# Mutating a minibinder against a streptococcal CheW-like protein

The target is a CheW-like domain-containing protein from Streptococcus.

Target sequence: MALNIVVDIPATIGSIFKFKEFRNKKKFNSDEIVGTSIVVFDSLGNEHIVVIDKLAEKLSVLNTLKVFDDVEFQDLQGKVYGTSREDSTSVQLRLALTADNIRKVD

Starting binder: NEVDFSSSNPLLKKALIALMKMKDGFESGKPEEIVKELAKENVTVTIRPEEKGYRLDIFAIENGKEVPLAARLEAEN

Co-folded model of the target and the binder:
């Protein structure tokens, strides 16, 4: 029987994060910008990258964020991926995080 | 992005590996054997039956620190 994995993100890494920075997300092997990568810390201090498929100029809250501001994401989801590095002999697992939006927590 | 597998916490990597082993264990009909093996590697797994599958609470433990990974295993389609 084949089974799907559904990660419970709040129970795994929490729901409120500390903002670090944002970066433009480029399309693979391209200079075309297709979204925004948000770098945050969880409550244990571990770093995570949350991808939002909107350009940074569409995420106006980013202009007001300071490092370590509390943020939360709309529809934060996580998927487990097995990836091979270009010169790797092993599959490496990662938790790929996506969201629809970001807001500052007051 | 393709080189983005950079867990700053090796315990999360350990928990993700455990999750995939548990998935394989359920698909082969021997999940409790995998739980016992993981316990030897300082990974605690709790299984709770649910209506559509199983809830897994995984804790990778090292030197008194734990990293949680909570997930559900559900039947495909």
């Amino acid at each position: 029987m084949a089974l799907n994995i559904v990660v419970d993100i709040p129970a795994t890494i929490g729901s409120i994060f500390k903002f670090k920075e944002f970066r433009n997300k480029k399309k693979f092997n391209s200079d075309e910008i297709v979204g925004t990568s948000i770098v945050v810390f969880d409550s244990l201090g571990n770093e995570h990258i949350v991808v939002i498929d909107k350009l940074a100029e569409k995420l106006s809250v980013l202009n007001t964020l300071k490092v370590f501001d509390d943020v939360e994401f709309q529809d934060l989801q996580g998927k487990v991926y097995g990836t091979s590095r270009e010169d790797s002999t092993s599959v490496q697992l990662r938790l790929a995080l996506t969201a629809d939006n970001i807001r500052k927590v007051d | 992005n393709e080189v983005d597998f950079s867990s700053s916490n090796p315990l999360l990597k350990k928990a993700l590996i455990a999750l995939m082993k548990m998935k394989d264990g359920f698909e082969s009909g021997k999940p409790e054997e995998i739980v016992k093996e993981l316990a030897k590697e300082n990974v605690t797994v709790t299984i709770r039956p649910e209506e559509k599958g199983y809830r897994l609470d995984i804790f990778a433990i090292e030197n008194g620190k734990e990293v949680p990974l909570a997930a559900r295993l559900e039947a495909e389609n």

Every structure and binding outcome here comes from computation, and none from measurement.

## The target's N-terminal strand and the binder's loops

What does E2Q/E27K/L73E do to the starting binder, the first baseline? Binder E2 rests on target F28, helical E27 hydrogen-bonds to the backbone of target L3, and strand residue L73 packs against target L3 and I5.

Prediction: The mutant is strongly deleterious in silico, and no reliable bound arrangement emerges. Placing a charge against the nonpolar L3 and I5 is a likely cause, though the mutations are not separated.

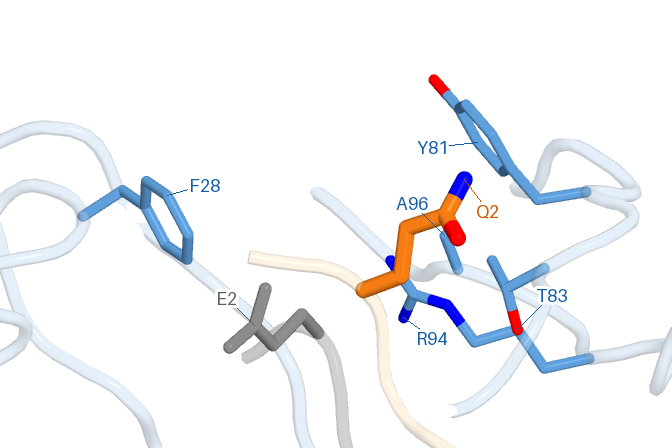
E2Q laid onto the earlier pose near target F28, Y81 and R94, with the old side chain gray, the new one orange and target residues blue. These views use one predicted model apiece and draw its polar contacts as dashes; only those that persist from model to model count as bonds in the text.

How does E2P/F5N/E76V fare? All are loop positions: E2 touches target F28, F5 lies against target R94, and E76 pairs its backbone with target A2.

Prediction: It scores above the baseline and replaces it. P2 has no lasting contact and N5 only grazes the target, while V76 keeps the pairing and adds target L3. A nonpolar residue may suit that strand end, but the credit is shared.

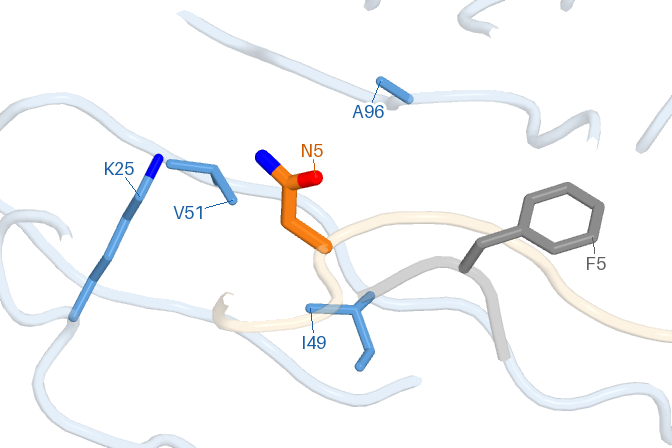
F5N near target K25, I49, V51 and A96, with the old binder laid onto the new pose.

What about D4Q/S7L/A71I? In the binder's opening loop, D4 packs on target R94 and S7 brushes target E47 and H48. Strand residue A71 skims target V6, V7 and D8.

Prediction: A large drop in affinity is expected. I71 reaches target I5, but the binder shifts, parting L16 from target R94 and E27 from target L3. The added bulk may not fit the original pose.

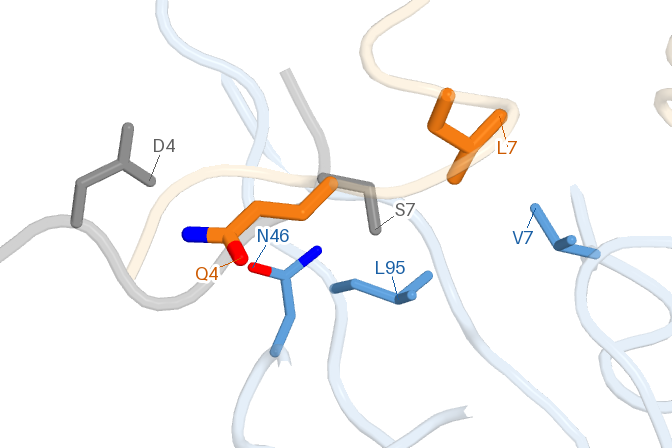
S7L and D4Q near target V7, N46 and L95, with the old binder laid onto the new pose.

What follows from P68R/A75K, both on the binder's third strand? P68 lightly touches target A11, T12 and L44, and A75 grazes target A2 and L3.

Prediction: The pair is neutral in silico, so the baseline stays. K75 packs on target M1 and L3, while R68 remains peripheral. Long, flexible side chains probably find room at both ends of this strand.

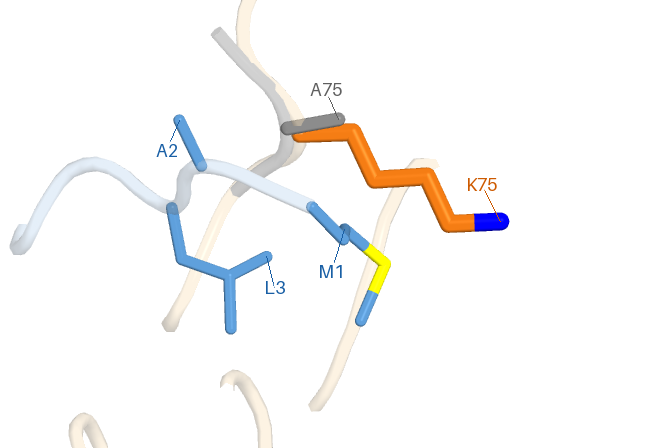
A75K beside target M1, A2 and L3.

And N5M/S7A/A75K? Loop residues N5 and S7 have only faint contacts, near target R94 and E47 respectively, and A75 again starts beside target A2 and L3.

Prediction: It scores level with the baseline. M5 settles against target Y81, R94 and A96, and K75 against target M1, so extra packing here need not bring a gain.

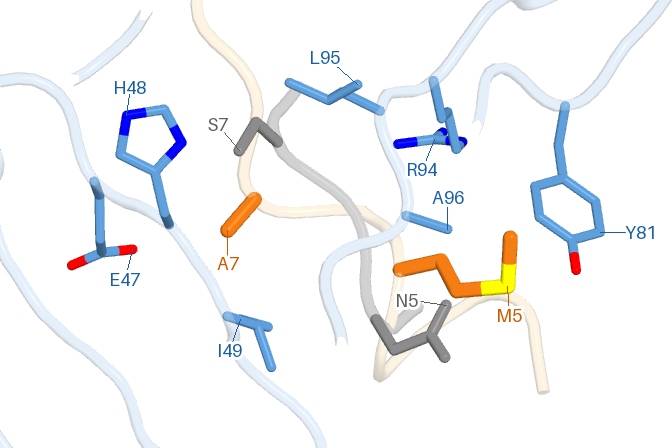
N5M and S7A among target E47, H48, I49, Y81, R94 and A96.

## The binder's helix and neighboring contacts

What happens with L19H/M20E? Both helical residues pack on target I5, and M20 also meets target L93.

Prediction: The mutant falls far below the baseline, and no dependable complex is modelled. Polar or charged groups would shed water here without finding obvious partners, which probably explains the loss.

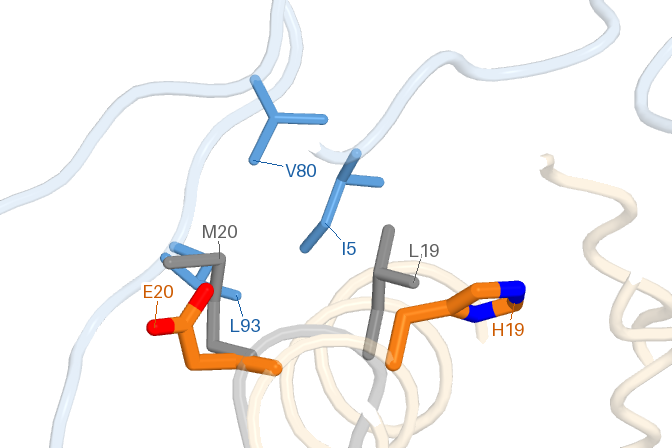
M20E and L19H near target I5, V80 and L93.

How does N9S/R55A compare? Loop residue N9 hydrogen-bonds to target N46, and R55, on the second strand, forms a salt bridge with target D8.

Prediction: Affinity is expected to stay about the same. Both interactions disappear, suggesting that they contribute little, as often happens when water competes for polar groups.

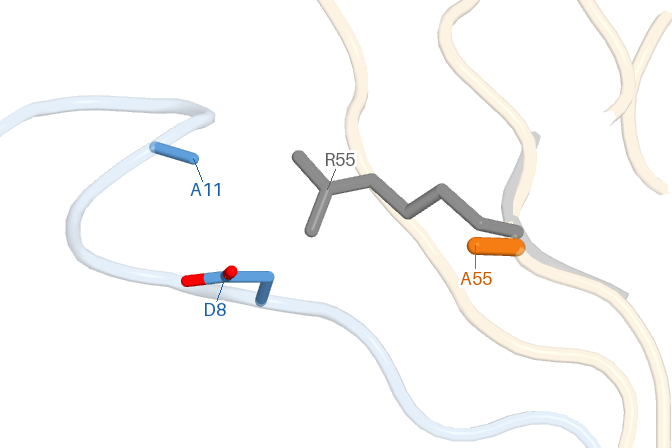
R55A near target D8 and A11.

What does V3Y/L12M bring? Loop residue V3 just reaches target R94, and helical L12 packs against target L95.

Prediction: This mutant outperforms in silico and becomes the baseline. M12 still meets target L95, while Y3 has no consistent partner. Binder P68 gains target L44 and I17 loses target L93. These contacts do not clearly explain the gain.

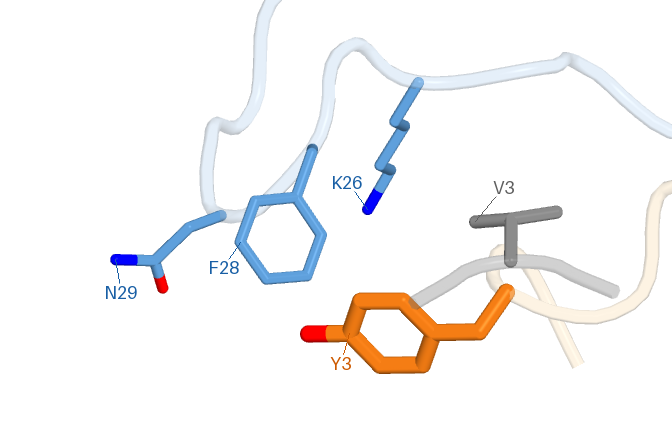
V3Y with target K26, F28 and N29.

What is the effect of K23V/R55Y/P68S? Helical K23 lies against target I5, R55 bridges to target D8, and P68 packs on target L44.

Prediction: The set is predicted to be neutral. V23 covers target L3 and I5, and Y55 hydrogen-bonds to target D8, but S68 loses target L44, and binder F26 and E27 stop packing on target L3. Position 23 seems able to supply carbon surface without a charge.

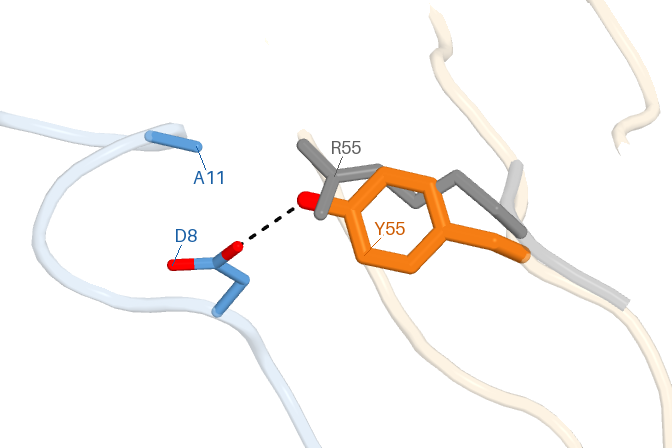
R55Y next to target D8 and A11.

## The paired strands and their flanks

How does L69T/A75W perform? On the binder's third strand, L69 skims target V7 and T12, and A75 touches target M1.

Prediction: It is predicted to destabilize the complex severely. T69 meets target T12 and W75 spreads over target M1, A2 and L3, yet binder P68, A70 and V76 each lose a packing contact. The rigid ring or the loss of leucine may disturb how the strand sits.

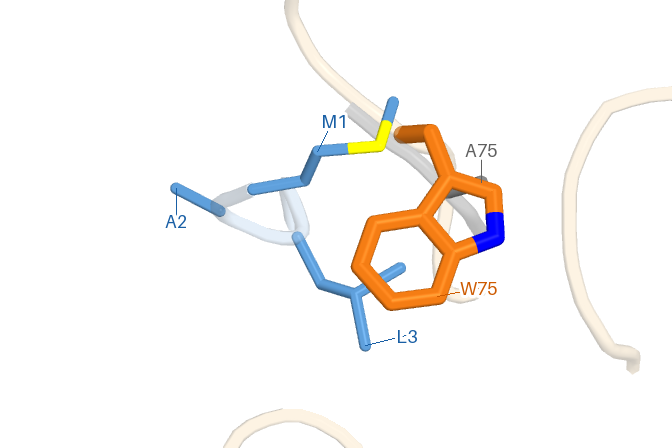
A75W against target M1, A2 and L3.

What about K13D/A70K/R72K? Helical K13 grazes target V91 and L93. A70 and R72 pair their backbones with target D8 and V6, respectively, and A70 also contacts target A11 and T12.

Prediction: The computed outcome is essentially unchanged. Both lysines preserve the strand's hydrogen bonds, presumably because these use main-chain atoms, and D13 stays at the margin.

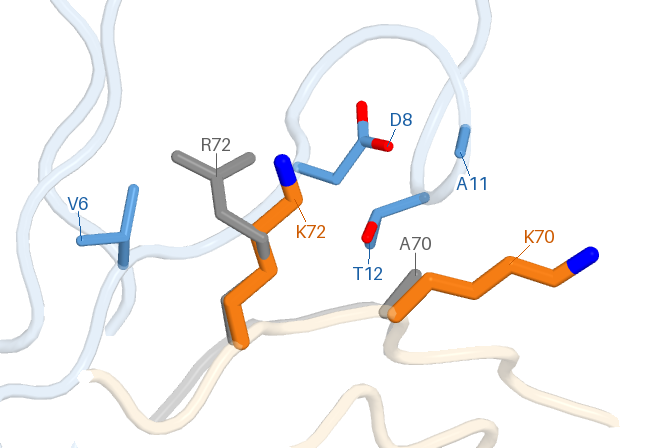
A70K and R72K along target V6, D8, A11 and T12.

Where does I17V/L19Y/V76M land? In the helix, I17 brushes target L93 and L19 packs on target I5, while V76 sits against target A2 and L3.

Prediction: It scores far below the baseline. M76 keeps its pairing, and Y19 reaches target V7 and V80 and hydrogen-bonds to the backbone of target I5. However, binder M20 loses I5 and E27 loses its hydrogen bond to target L3. The tyrosine may be wedging the helix away.

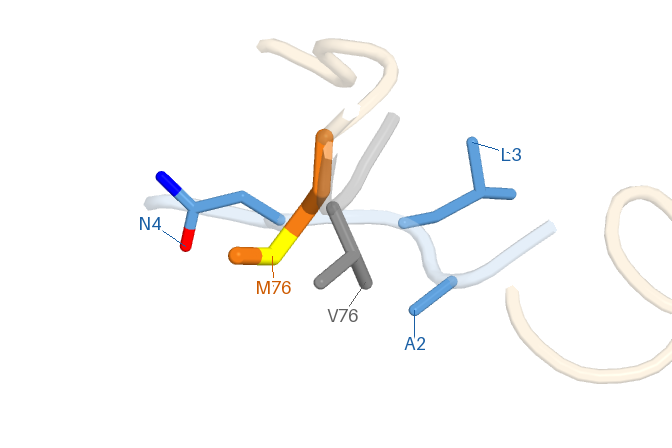
V76M beside target A2, L3 and N4.

What does Y3F/P68K/A71P do? Y3 has no stable partner, P68 rests on target L44, and A71 lightly touches target V6, V7 and D8.

Prediction: No real change in affinity is expected. F3 stays out of contact, and K68 and P71 only graze the target. Proline may be tolerated because the backbone bonds to the target come from neighboring positions 70 and 72.

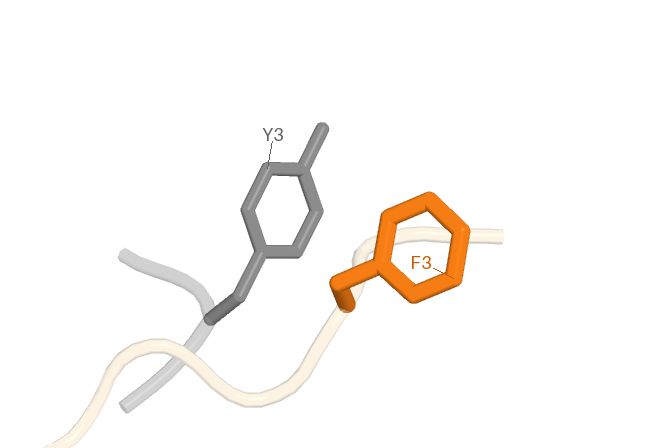
Y3F, with the old binder laid onto the new pose and no target residue close enough to draw.

## Around target L3

How does E27R/E74I/V76T compare? E27 packs on target L3 and hydrogen-bonds to its backbone, while E74 and V76 pair with target N4 and A2, respectively.

Prediction: It matches the baseline in silico. Both pairings survive, and I74 adds target V6. R27 loses contact, but binder K23 takes over the bond to target L3, which may compensate.

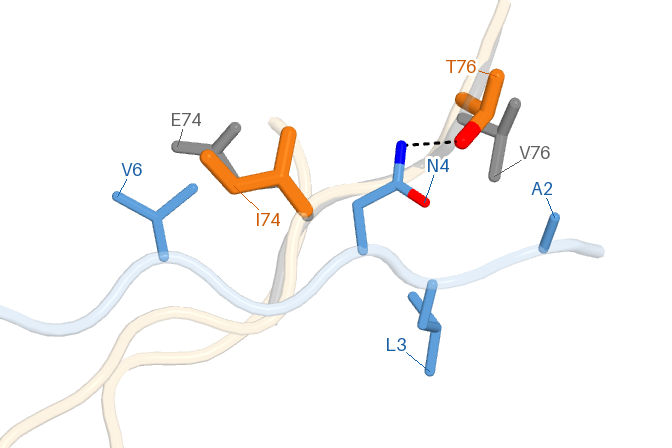
E74I and V76T along target A2, L3, N4 and V6.

And E27L/L73Y? E27 meets target L3 from the helix, and L73 covers target L3 and I5 from the strand.

Prediction: The pair is expected to reduce affinity. L27 packs without the hydrogen bond, Y73 keeps both partners, and binder V76 loses target L3. Tyrosine may crowd this spot, although the missing bond could also matter.

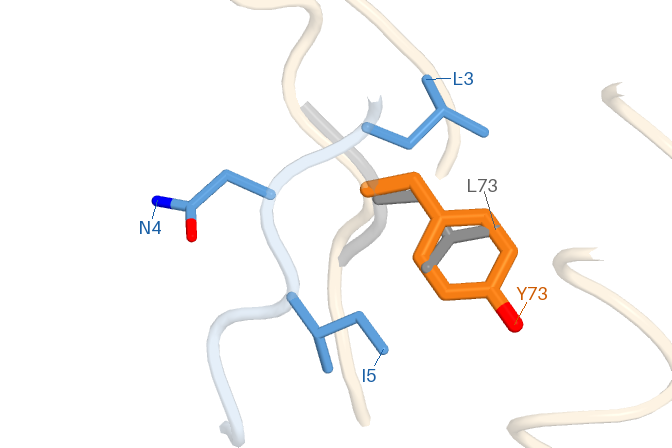
L73Y against target L3, N4 and I5.

What comes of E27Y/E74K/V76D? The original residues contact target L3, N4 and A2, respectively, each through a hydrogen bond.

Prediction: The mutant scores about even with the baseline. D76 loses its pairing, but Y27 packs on target A2 and L3 and keeps the hydrogen bond, K74 adds target V6, and binder R72 bridges to target D8. These gains may offset the loosened strand end.

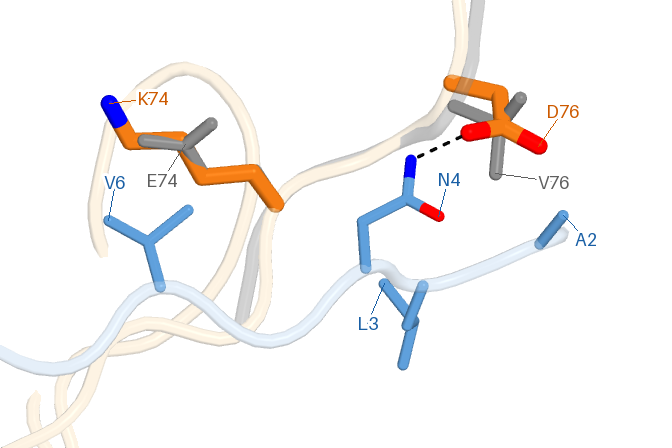
E74K and V76D near target A2, L3, N4 and V6.

## The rim and the core

What results from S8N/K65R/P68R? Loop residue S8 and strand residue K65 lack steady contacts, while P68 packs on target L44.

Prediction: The combination is predicted to be beneficial and becomes the baseline. N8 packs on target R94, and binder P2, Y3 and N5 gain target Y81, Q92 and V51, respectively, though M20 loses target L93. Neither arginine engages much, and P68R was earlier part of a neutral mutant, so a better-seated opening loop is a plausible explanation.

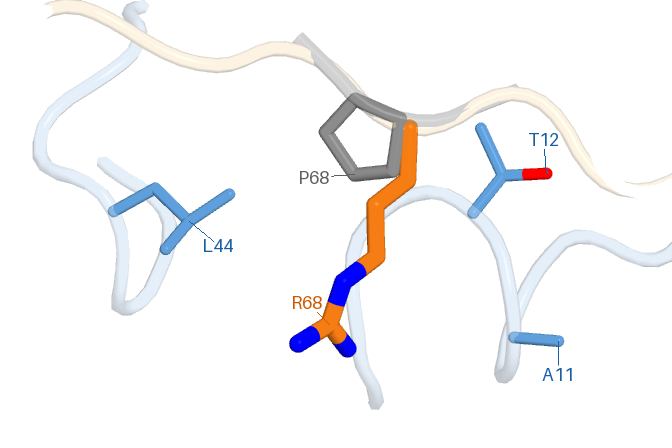
P68R near target A11, T12 and L44.

How does E66R/A70L fare? On the third strand, E66 hydrogen-bonds through its backbone to target N46, and A70 contacts target D8, A11 and T12.

Prediction: It underperforms in silico. The hydrogen bonds persist, and R66 and L70 add packing on target L44 and D8, respectively. The contacts leave the decline unexplained, and since lysine was tolerated at 70, size alone is an unlikely cause.

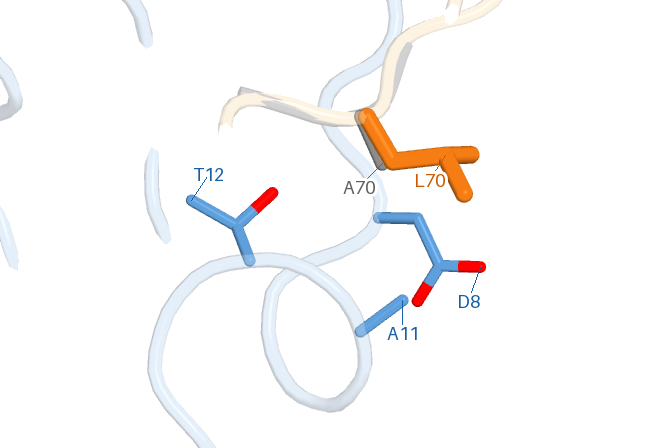
A70L beside target D8, A11 and T12.

What happens with K23P/V76I? Helical K23 packs on target I5, and V76 contacts target A2, L3 and N4.

Prediction: The mutant is predicted to be strongly deleterious. I76 keeps those contacts, but P23 leaves the target, and binder P2, Y3 and S6 lose interactions. Valine was tolerated at 23, so distortion of the helix by proline is the likelier cause.

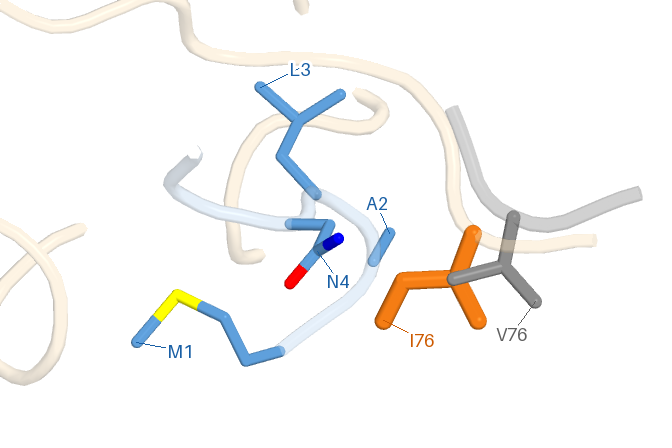
V76I beside target M1, A2, L3 and N4.

## What the target wants

The best design carries E2P/F5N/E76V, V3Y/L12M and S8N/K65R/P68R. It scores far above the start, with a confidently predicted interface.

Final binder: NPYDNSSNNPLMKKALIALMKMKDGFESGKPEEIVKELAKENVTVTIRPEEKGYRLDIFAIENGREVRLAARLEAVN

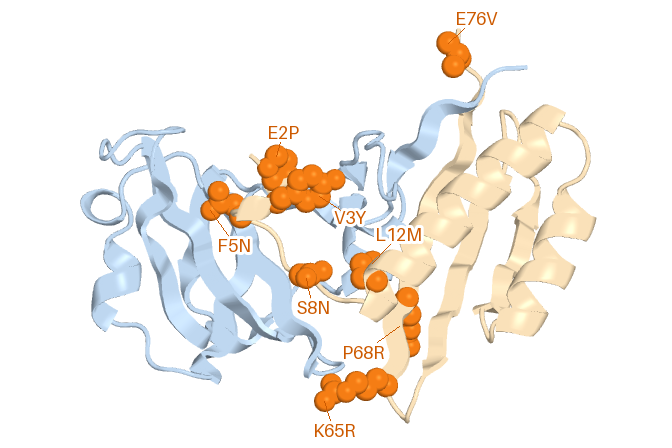
The final complex, with the target pale blue, the binder pale orange and side chains that differ from the start as orange spheres.

The predictions favor a binder strand whose backbone at 70, 72, 74 and 76 pairs with target D8, V6, N4 and A2. Side chains there can often vary, although the mutant with leucine at 70 lost ground.

They also favor nonpolar cover for target L3 and I5: leucine at 19 and 73, methionine at 20, F26, and the carbon portion of lysine or valine at 23. Binder L16, never mutated, packs on target V80, L93, R94 and L95. In the final model, the opening loop adds tyrosine at 3 against target Y81, Q92 and R94, with small polar residues at 5 to 8 alongside. The salt bridge to target D8 appears optional.

The predictions argue against acidic residues at 20 or 73, proline at 23, aromatic rings at 19, 73 or 75, and added bulk at 7 and 71 together. Each warning comes from combined mutations, so individual blame remains an inference.